The target was the nitroimidazole reductase NimA from Intrasporangiaceae, possibly a single domain of it: MERIQPLSTEECLQLLSTSSVGRIAVTRDALPIILPVNYALDGGSVLIRTTDGAILRAARAGGAVVAFEVDNLDESTMTGWSVLITGTLREVTAVSAVLRAEQLPLAPWAGGDRRHFVRITPGILSGRRVLAEEVVASQHASH

The starting binder was this nanobody: QVQLQESGGGLVQPGGSLRLSCAASGTIIEDYIMGWYRQAPGKERELVASIFQNGNIDYAESVEGRFTISRDNVKNTLYLQMNSLKPEDTAMYYCRDLLGGSWGQGTQVTVSS

The two are predicted to dock like this:
């Protein structure tokens, strides 16, 4: 039995809707960086409130391709799931879009009152689930 | 207020074709991951095709090569072209964004000889 199961697009979206923290990978000065971010889903796109200069610079570069990852892994059982988005990062600038973004559950962090939102539009969405090995061992032990 | 109206279903012989339409109002379907679902009698609803905001498309294995999802962003309309129809494609068909809450009335597709 394979421990790692692929997730469907629908399963990936359902899992993403249950979480609020993820990791964005952007390029800064030709180097990859990974930053934790709070996020919300809006129409299947990832919306992020940020003041980070690397994220904003990438968003303003005209549709930079980024990676975004969310997971929920239980280290004690070695089970859980992960979802990966590869997509296009753009700054949200239209007034109506900014107002809609402000209604999402994106926590304003201390010292940050600026209205900087970025959006990742997914191009590739994939995910996997890691299953417990003990299910097989437990079945053998009981008989 | 978001409204999605499915149409284009009907009775068709095996091997035939139908084109389903999903007219949207109160939303812009280009901003969502949109999909076509179907539900046969006594079965769970299943996603058969989806289209991402950037135009990337996924199909269920059972329909790949026979169905084509598309959208017209000017008309704000989602389509499903169904070719080489089989009796097992008989179902009520629905359109929806993949994270949406409520279902519309759907459009019935019946494939019988």

Every structure and binding outcome you'll meet here was predicted by a model, and none was measured. Numbering runs sequentially along each chain, without any antibody scheme.

Let's begin with the site. A target helix supplied Thr9, Glu10 and Leu13, beside a turn within Leu41 to Ser45 and a strand spanning Thr121 to Leu125. The binder's Ile33, Leu98 and Leu99 gathered around target Leu13, and its framework Tyr37 hydrogen-bonded to target Glu10. Its first binding loop, CDR1, met the turn, while CDR2 lay against the strand. Each trial changed the best design so far, which I'll call the incumbent.

## Trial 1: positions 33, 52 and 54

Modelling methionine in place of Ile33, tyrosine in place of Phe52 and methionine in place of Asn54 suggested far poorer binding. Ile33 had rested on target Leu13 and Gly44, and Phe52 on target Thr9, Pro122 and Leu125. The variant had no reliable placement, so I can only infer that a longer chain or added hydroxyl disturbed that fit.

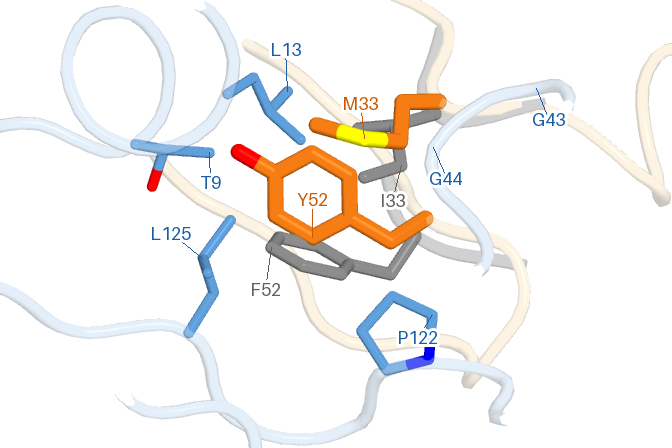
Methionine in place of Ile33 and tyrosine in place of Phe52 are overlaid on the earlier pose near target Leu13 and Pro122, with old side chains gray, new ones orange and target residues blue. The close-ups each come from a single predicted structure, whose polar contacts are dashed; some don't hold up in repeat predictions, and the text doesn't count them.

## Trial 2: positions 31, 56 and 98

Asparagine in place of Asp31, histidine in place of Asn56 and valine in place of Leu98 made the nanobody bind far worse in the model. Asn56 had hydrogen-bonded to the backbone of target Gly123, and Leu98 had touched target Leu13. Valine may have been too short, but no dependable pose showed it.

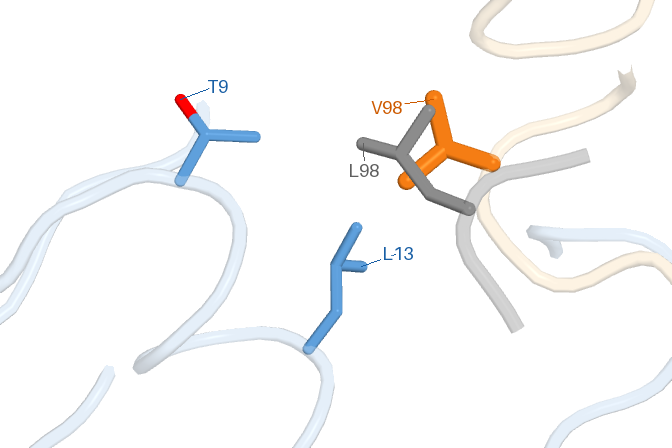
Valine in place of Leu98 appears with target Thr9 and Leu13.

## Trial 3: positions 33, 52 and 54

In this binder, leucine in place of Ile33, glycine in place of Phe52 and leucine in place of Asn54 sharply reduced predicted binding. The new contacts were uncertain. Glycine removed the ring that had covered target Pro122 and Leu125, a plausible cost, though it wasn't tested alone.

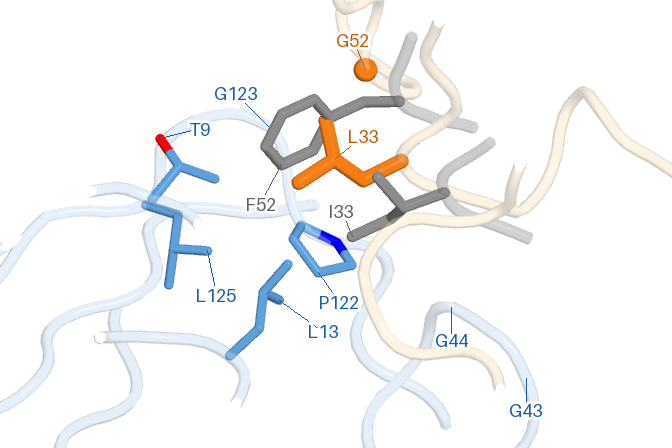
Leucine in place of Ile33 and glycine in place of Phe52 appear with target Leu13, Pro122 and Leu125.

## Trial 4: positions 31, 52 and 99

Isoleucine in place of Asp31, asparagine in place of Phe52 and isoleucine in place of Leu99 were expected to weaken the complex greatly. No clear pose emerged. A small amide probably substituted poorly for the nonpolar ring, and isoleucine's earlier branch may have fitted target Leu13 and Leu41 less well than Leu99 had.

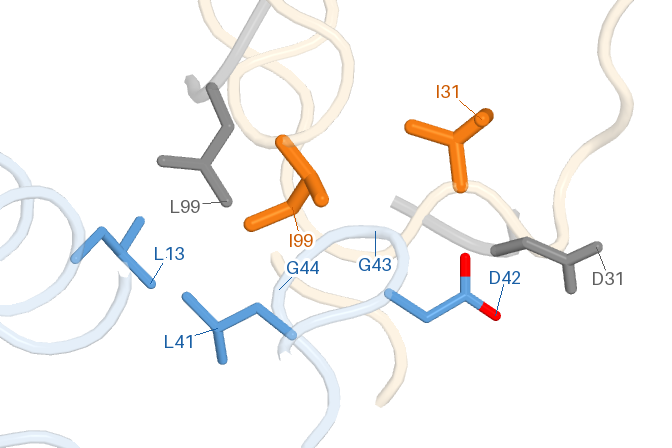
Isoleucines in place of Leu99 and Asp31 are overlaid on the earlier pose near target Leu13, Leu41 and Gly43.

## Trial 5: positions 32 and 54

The calculation for tryptophan in place of Tyr32 and threonine in place of Asn54 pointed to much poorer binding. Tyr32 had leaned on target Gly43, while Asn54 only grazed target Pro122 and Gly123. With no trustworthy new pose, the contacts didn't explain the drop.

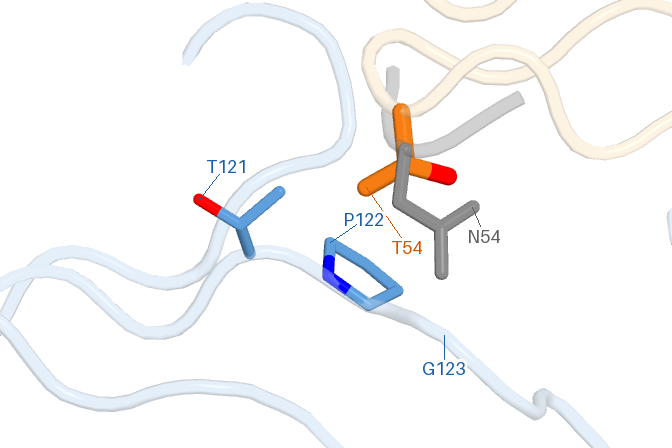
Threonine in place of Asn54 appears with target Thr121, Pro122 and Gly123.

## Trial 6: positions 98 and 99

Asparagine in place of Leu98 and aspartate in place of Leu99 made predicted binding far worse. Both CDR3 leucines had covered target Leu13, and the variant couldn't be placed reliably. Burying an amide and a charge there would probably cost favorable interactions with water.

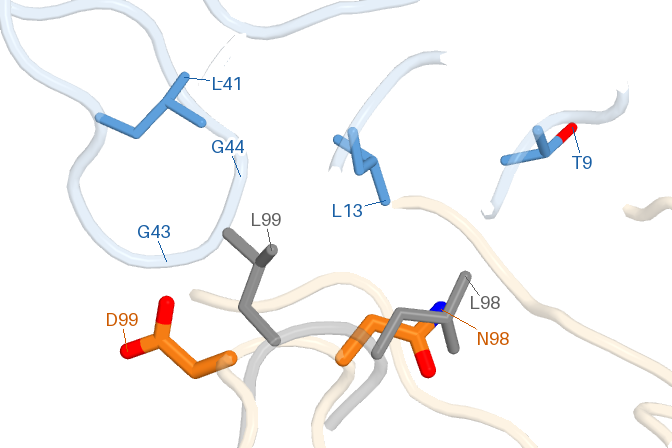
Asparagine in place of Leu98 and aspartate in place of Leu99 are overlaid on the earlier pose near target Leu13 and Leu41.

## Trial 7: positions 53 and 54

Glycine in place of Gln53 and threonine in place of Asn54 left modelled binding about the same. Glycine gave up hydrogen bonds to target Ser45 and the Gly43 backbone, while threonine settled against target Thr121 and Gly123. The binder's Asp31 backbone now bonded to target Ser45 and its Tyr32 to target Asp42, although its Asp58 lost a bond to target Thr9. Gains apparently balanced losses, and the starting design remained the incumbent.

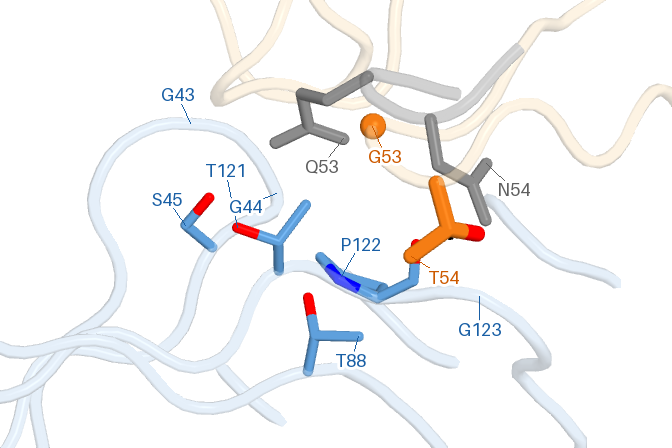
Glycine in place of Gln53 and threonine in place of Asn54 appear with target Ser45, Thr121 and Gly123.

## Trial 8: positions 52, 56 and 98

Aspartate in place of Phe52, arginine in place of Asn56 and isoleucine in place of Leu98 were expected to leave a far weaker complex. The pose was unresolved. One suspect was the carboxylate, introduced where a ring had met the target's nonpolar Pro122 and Leu125.

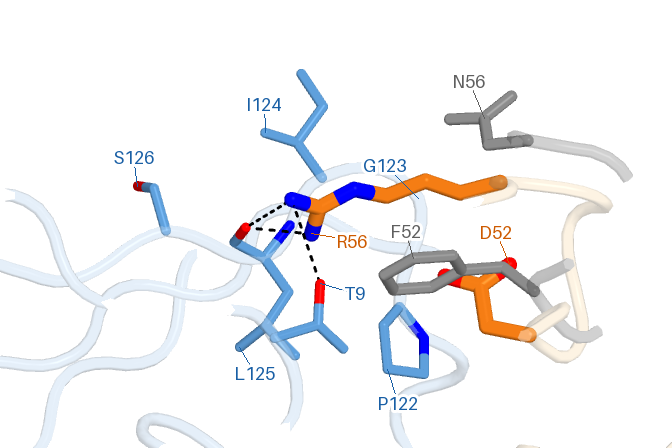
Arginine in place of Asn56 and aspartate in place of Phe52 appear with target Pro122, Gly123 and Leu125.

## Trial 9: positions 53 and 98

Modelling phenylalanine in place of Gln53 and arginine in place of Leu98 suggested much poorer binding. Phenylalanine couldn't supply glutamine's hydrogen bonds, and arginine put a charge where leucine had met target Leu13. Either might have mattered, but there was no credible pose to inspect.

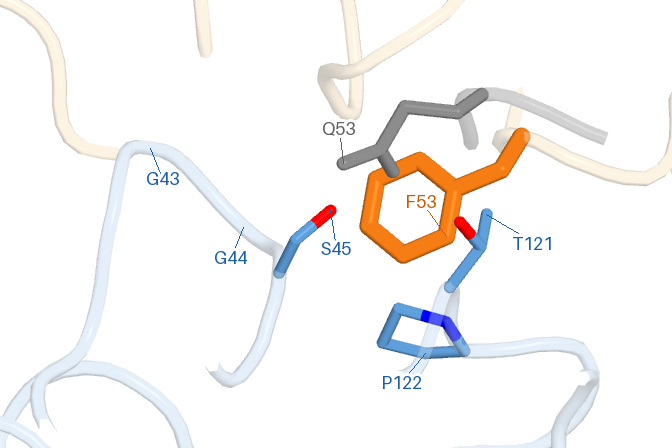
Phenylalanine in place of Gln53 appears with target Gly43, Ser45 and Thr121.

## Trial 10: positions 53 and 99

Proline in place of Gln53 and glutamine in place of Leu99 made the nanobody bind better in the prediction, and both entered the incumbent. Proline lost the old hydrogen bonds but nestled against target Thr121 and Pro122. Gln99 traded contact with target Leu13 for hydrogen bonds to the target backbone from Leu41 through Gly44. An amide plausibly suited that turn, since glycines leave backbone accessible.

As in trial 7, the binder's Asp31 backbone and Tyr32 gained bonds to target Ser45 and Asp42 respectively, and its Asp58 let go of target Thr9. Removing Gln53, common to both trials, may have made room for CDR1.

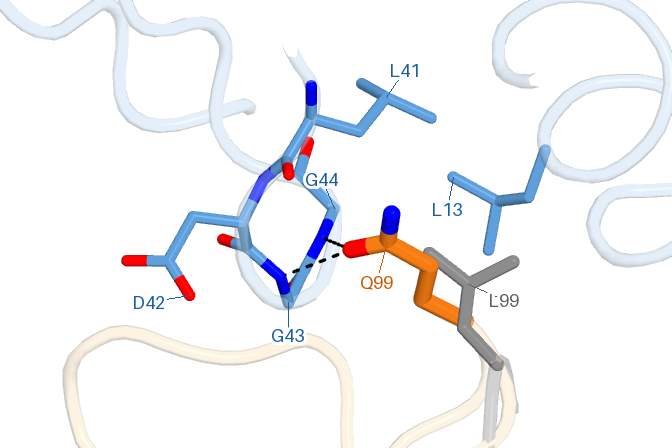
Glutamine in place of Leu99 appears with target Leu13 and Leu41 through Gly44.

## Trial 11: positions 52, 56 and 98

Leucine in place of Phe52, serine in place of Asn56 and isoleucine in place of Leu98 cut computed binding steeply. In the incumbent, Leu98 now lay against target Thr9 and Glu10. The variant's placement was doubtful, so lost aromatic surface, a shorter reach toward target Gly123 and altered branching all remained possible causes.

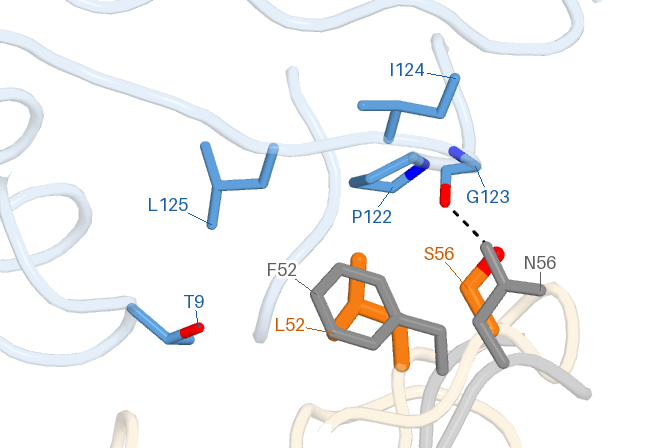
Leucine in place of Phe52 and serine in place of Asn56 appear with target Pro122, Gly123 and Leu125.

## Trial 12: positions 32 and 98

Glycine in place of Tyr32 and glutamate in place of Leu98 were expected to weaken the complex severely. Glycine removed a side chain that had covered target Asp42 and Gly43, and glutamate may have been repelled by target Glu10. No firm pose was available to check either explanation.

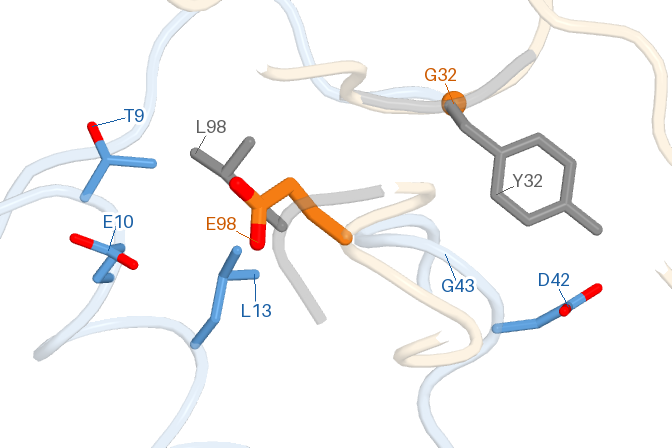
Glutamate in place of Leu98 and glycine in place of Tyr32 are overlaid on the earlier pose near target Glu10 and Asp42.

## Trial 13: positions 31, 32 and 99

Modelling asparagine in place of Asp31, tryptophan in place of Tyr32 and leucine in place of Gln99 suggested better binding, and all were carried forward. Position 31 exchanged its backbone bond to target Ser45 for contact with target Arg119 and a hydrogen bond to target Thr121. Tryptophan preserved tyrosine's contacts, including the bond to target Asp42. Leucine surrendered the bonds to the turn but regained target Leu13.

Notice that tryptophan had also featured in trial 5, so its effect probably depended on its company.

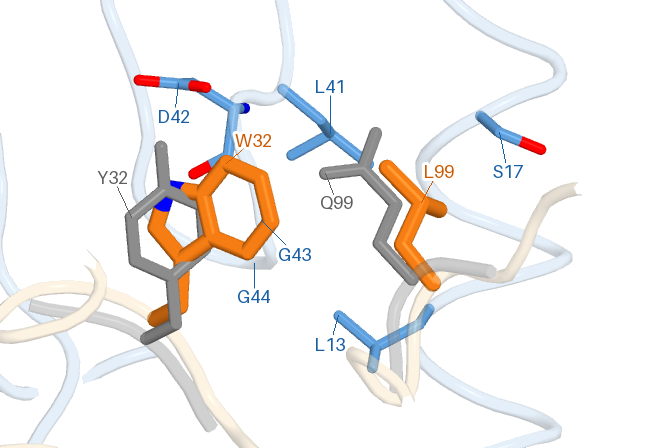
Leucine in place of Gln99 and tryptophan in place of Tyr32 appear with target Leu13, Leu41 and Asp42.

## Trial 14: positions 26 and 33

Alanine in place of Gly26 and arginine in place of Ile33 made predicted binding far worse. Gly26 had no lasting contact, whereas Ile33 had touched target Leu13 and Pro122 and bonded, backbone to backbone, with target Gly43. A long, charged side chain in that nonpolar spot seemed the likelier cause, though the new pose was uncertain.

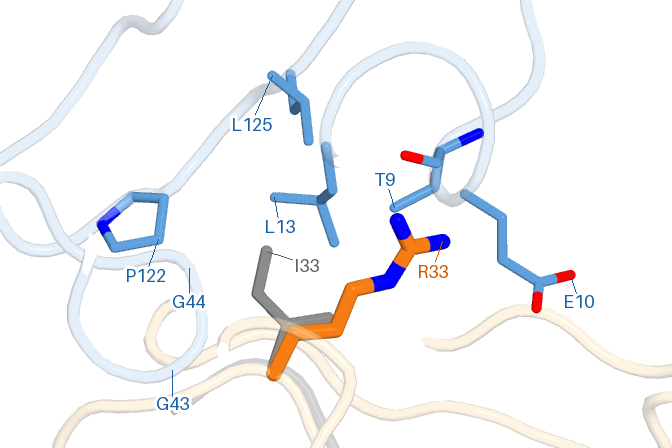
Arginine in place of Ile33 is overlaid on the earlier pose near target Leu13, Gly43 and Pro122.

## Trial 15: positions 32 and 53

Tyrosine in place of Trp32 and glutamate in place of Pro53 greatly reduced modelled binding. No convincing pose resulted. Tyrosine had served in earlier incumbents, so suspicion fell on glutamate, which brought length and charge where proline had met target Thr121 and Pro122.

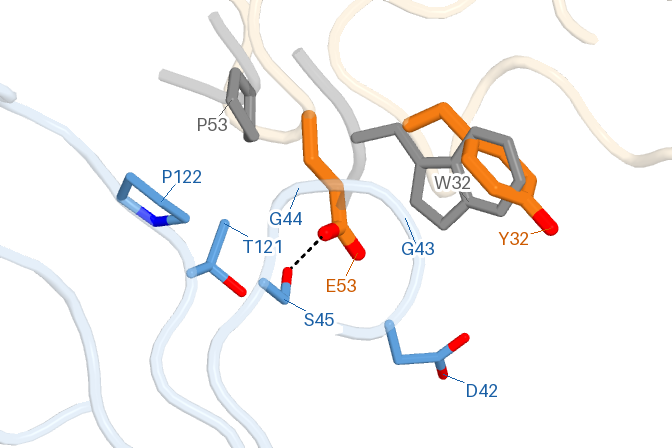
Glutamate in place of Pro53 and tyrosine in place of Trp32 appear with target Asp42, Thr121 and Pro122.

## Trial 16: positions 28, 53 and 56

Serine in place of Ile28, glycine in place of Pro53 and arginine in place of Asn56 were expected to strengthen the complex, and this became the incumbent. Position 28 still made no consistent contact, glycine merely brushed target Thr121, and arginine kept the bond to target Gly123's backbone. Those contacts hardly explained the gain.

Elsewhere, the binder's Thr27 reached target Arg100 and its Ile33 regained target Gly44, while its Phe52 left target Thr9. The loops may have settled differently.

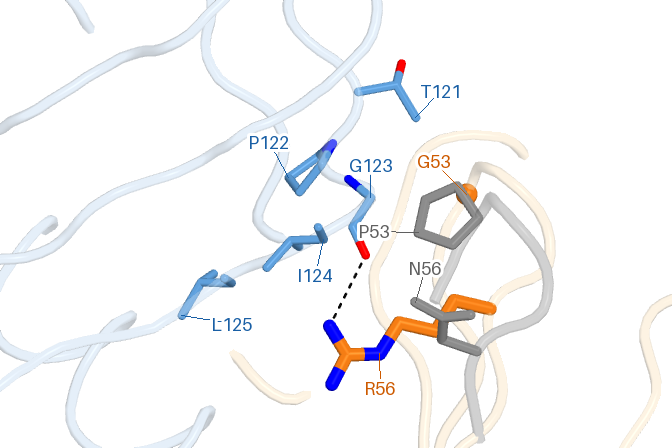
Arginine in place of Asn56 and glycine in place of Pro53 appear with target Thr121 through Leu125.

## Trial 17: positions 54 and 99

The calculation for threonine in place of Asn54 and glutamine in place of Leu99 suggested better binding, and both were kept. Where asparagine had skimmed target Thr121 through Gly123, threonine sat closely and hydrogen-bonded to target Pro122's backbone. Glutamine gave up contact with target Leu13 and a backbone bond to target Gln14, but bonded to the backbone of target Gly43 and Gly44. Both plausibly benefited from accessible backbone, though neither was isolated.

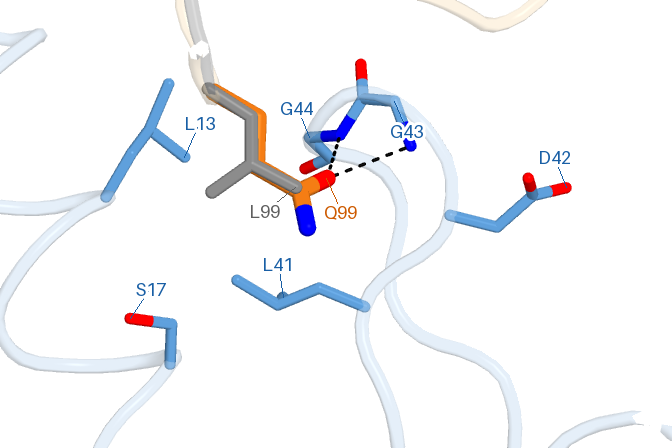
Glutamine in place of Leu99 appears with target Leu41, Gly43 and Gly44.

That gave the best design overall, with a confidently modelled interface and far better predicted binding than the start: QVQLQESGGGLVQPGGSLRLSCAASGTSIENWIMGWYRQAPGKERELVASIFGTGRIDYAESVEGRFTISRDNVKNTLYLQMNSLKPEDTAMYYCRDLQGGSWGQGTQVTVSS

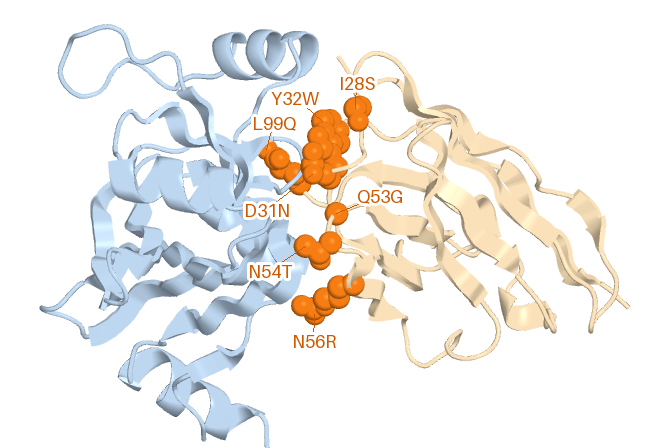
The whole final complex shows the target in pale blue, the binder in pale orange and side chains differing from the start as orange spheres.

So what did this target want from a binder? The predictions favored a nonpolar core: Ile33 against target Leu13 and Pro122, the Phe52 ring over target Pro122 and Leu125, and Leu98 along the helix, where the binder's Tyr37 bonded to target Glu10.

Around that core, they favored an aromatic residue at binder position 32, over target Asp42 and Gly43, and compact glycine or proline at 53. Neutral hydrogen-bonding side chains completed the interface, with Asn31 and Thr54 on the target's strand and Gln99 at its turn. Leucine also served at 99, and either asparagine or arginine at 56.

They disfavored every variant that replaced Ile33, Phe52 or Leu98, even conservatively, as well as those with glycine at 32, phenylalanine or glutamate at 53, or aspartate or isoleucine at 99. Because changes always came in groups, each preference is an inference. Taken together, the predictions favored preserving the core's shape and adding hydrogen bonds around its edge.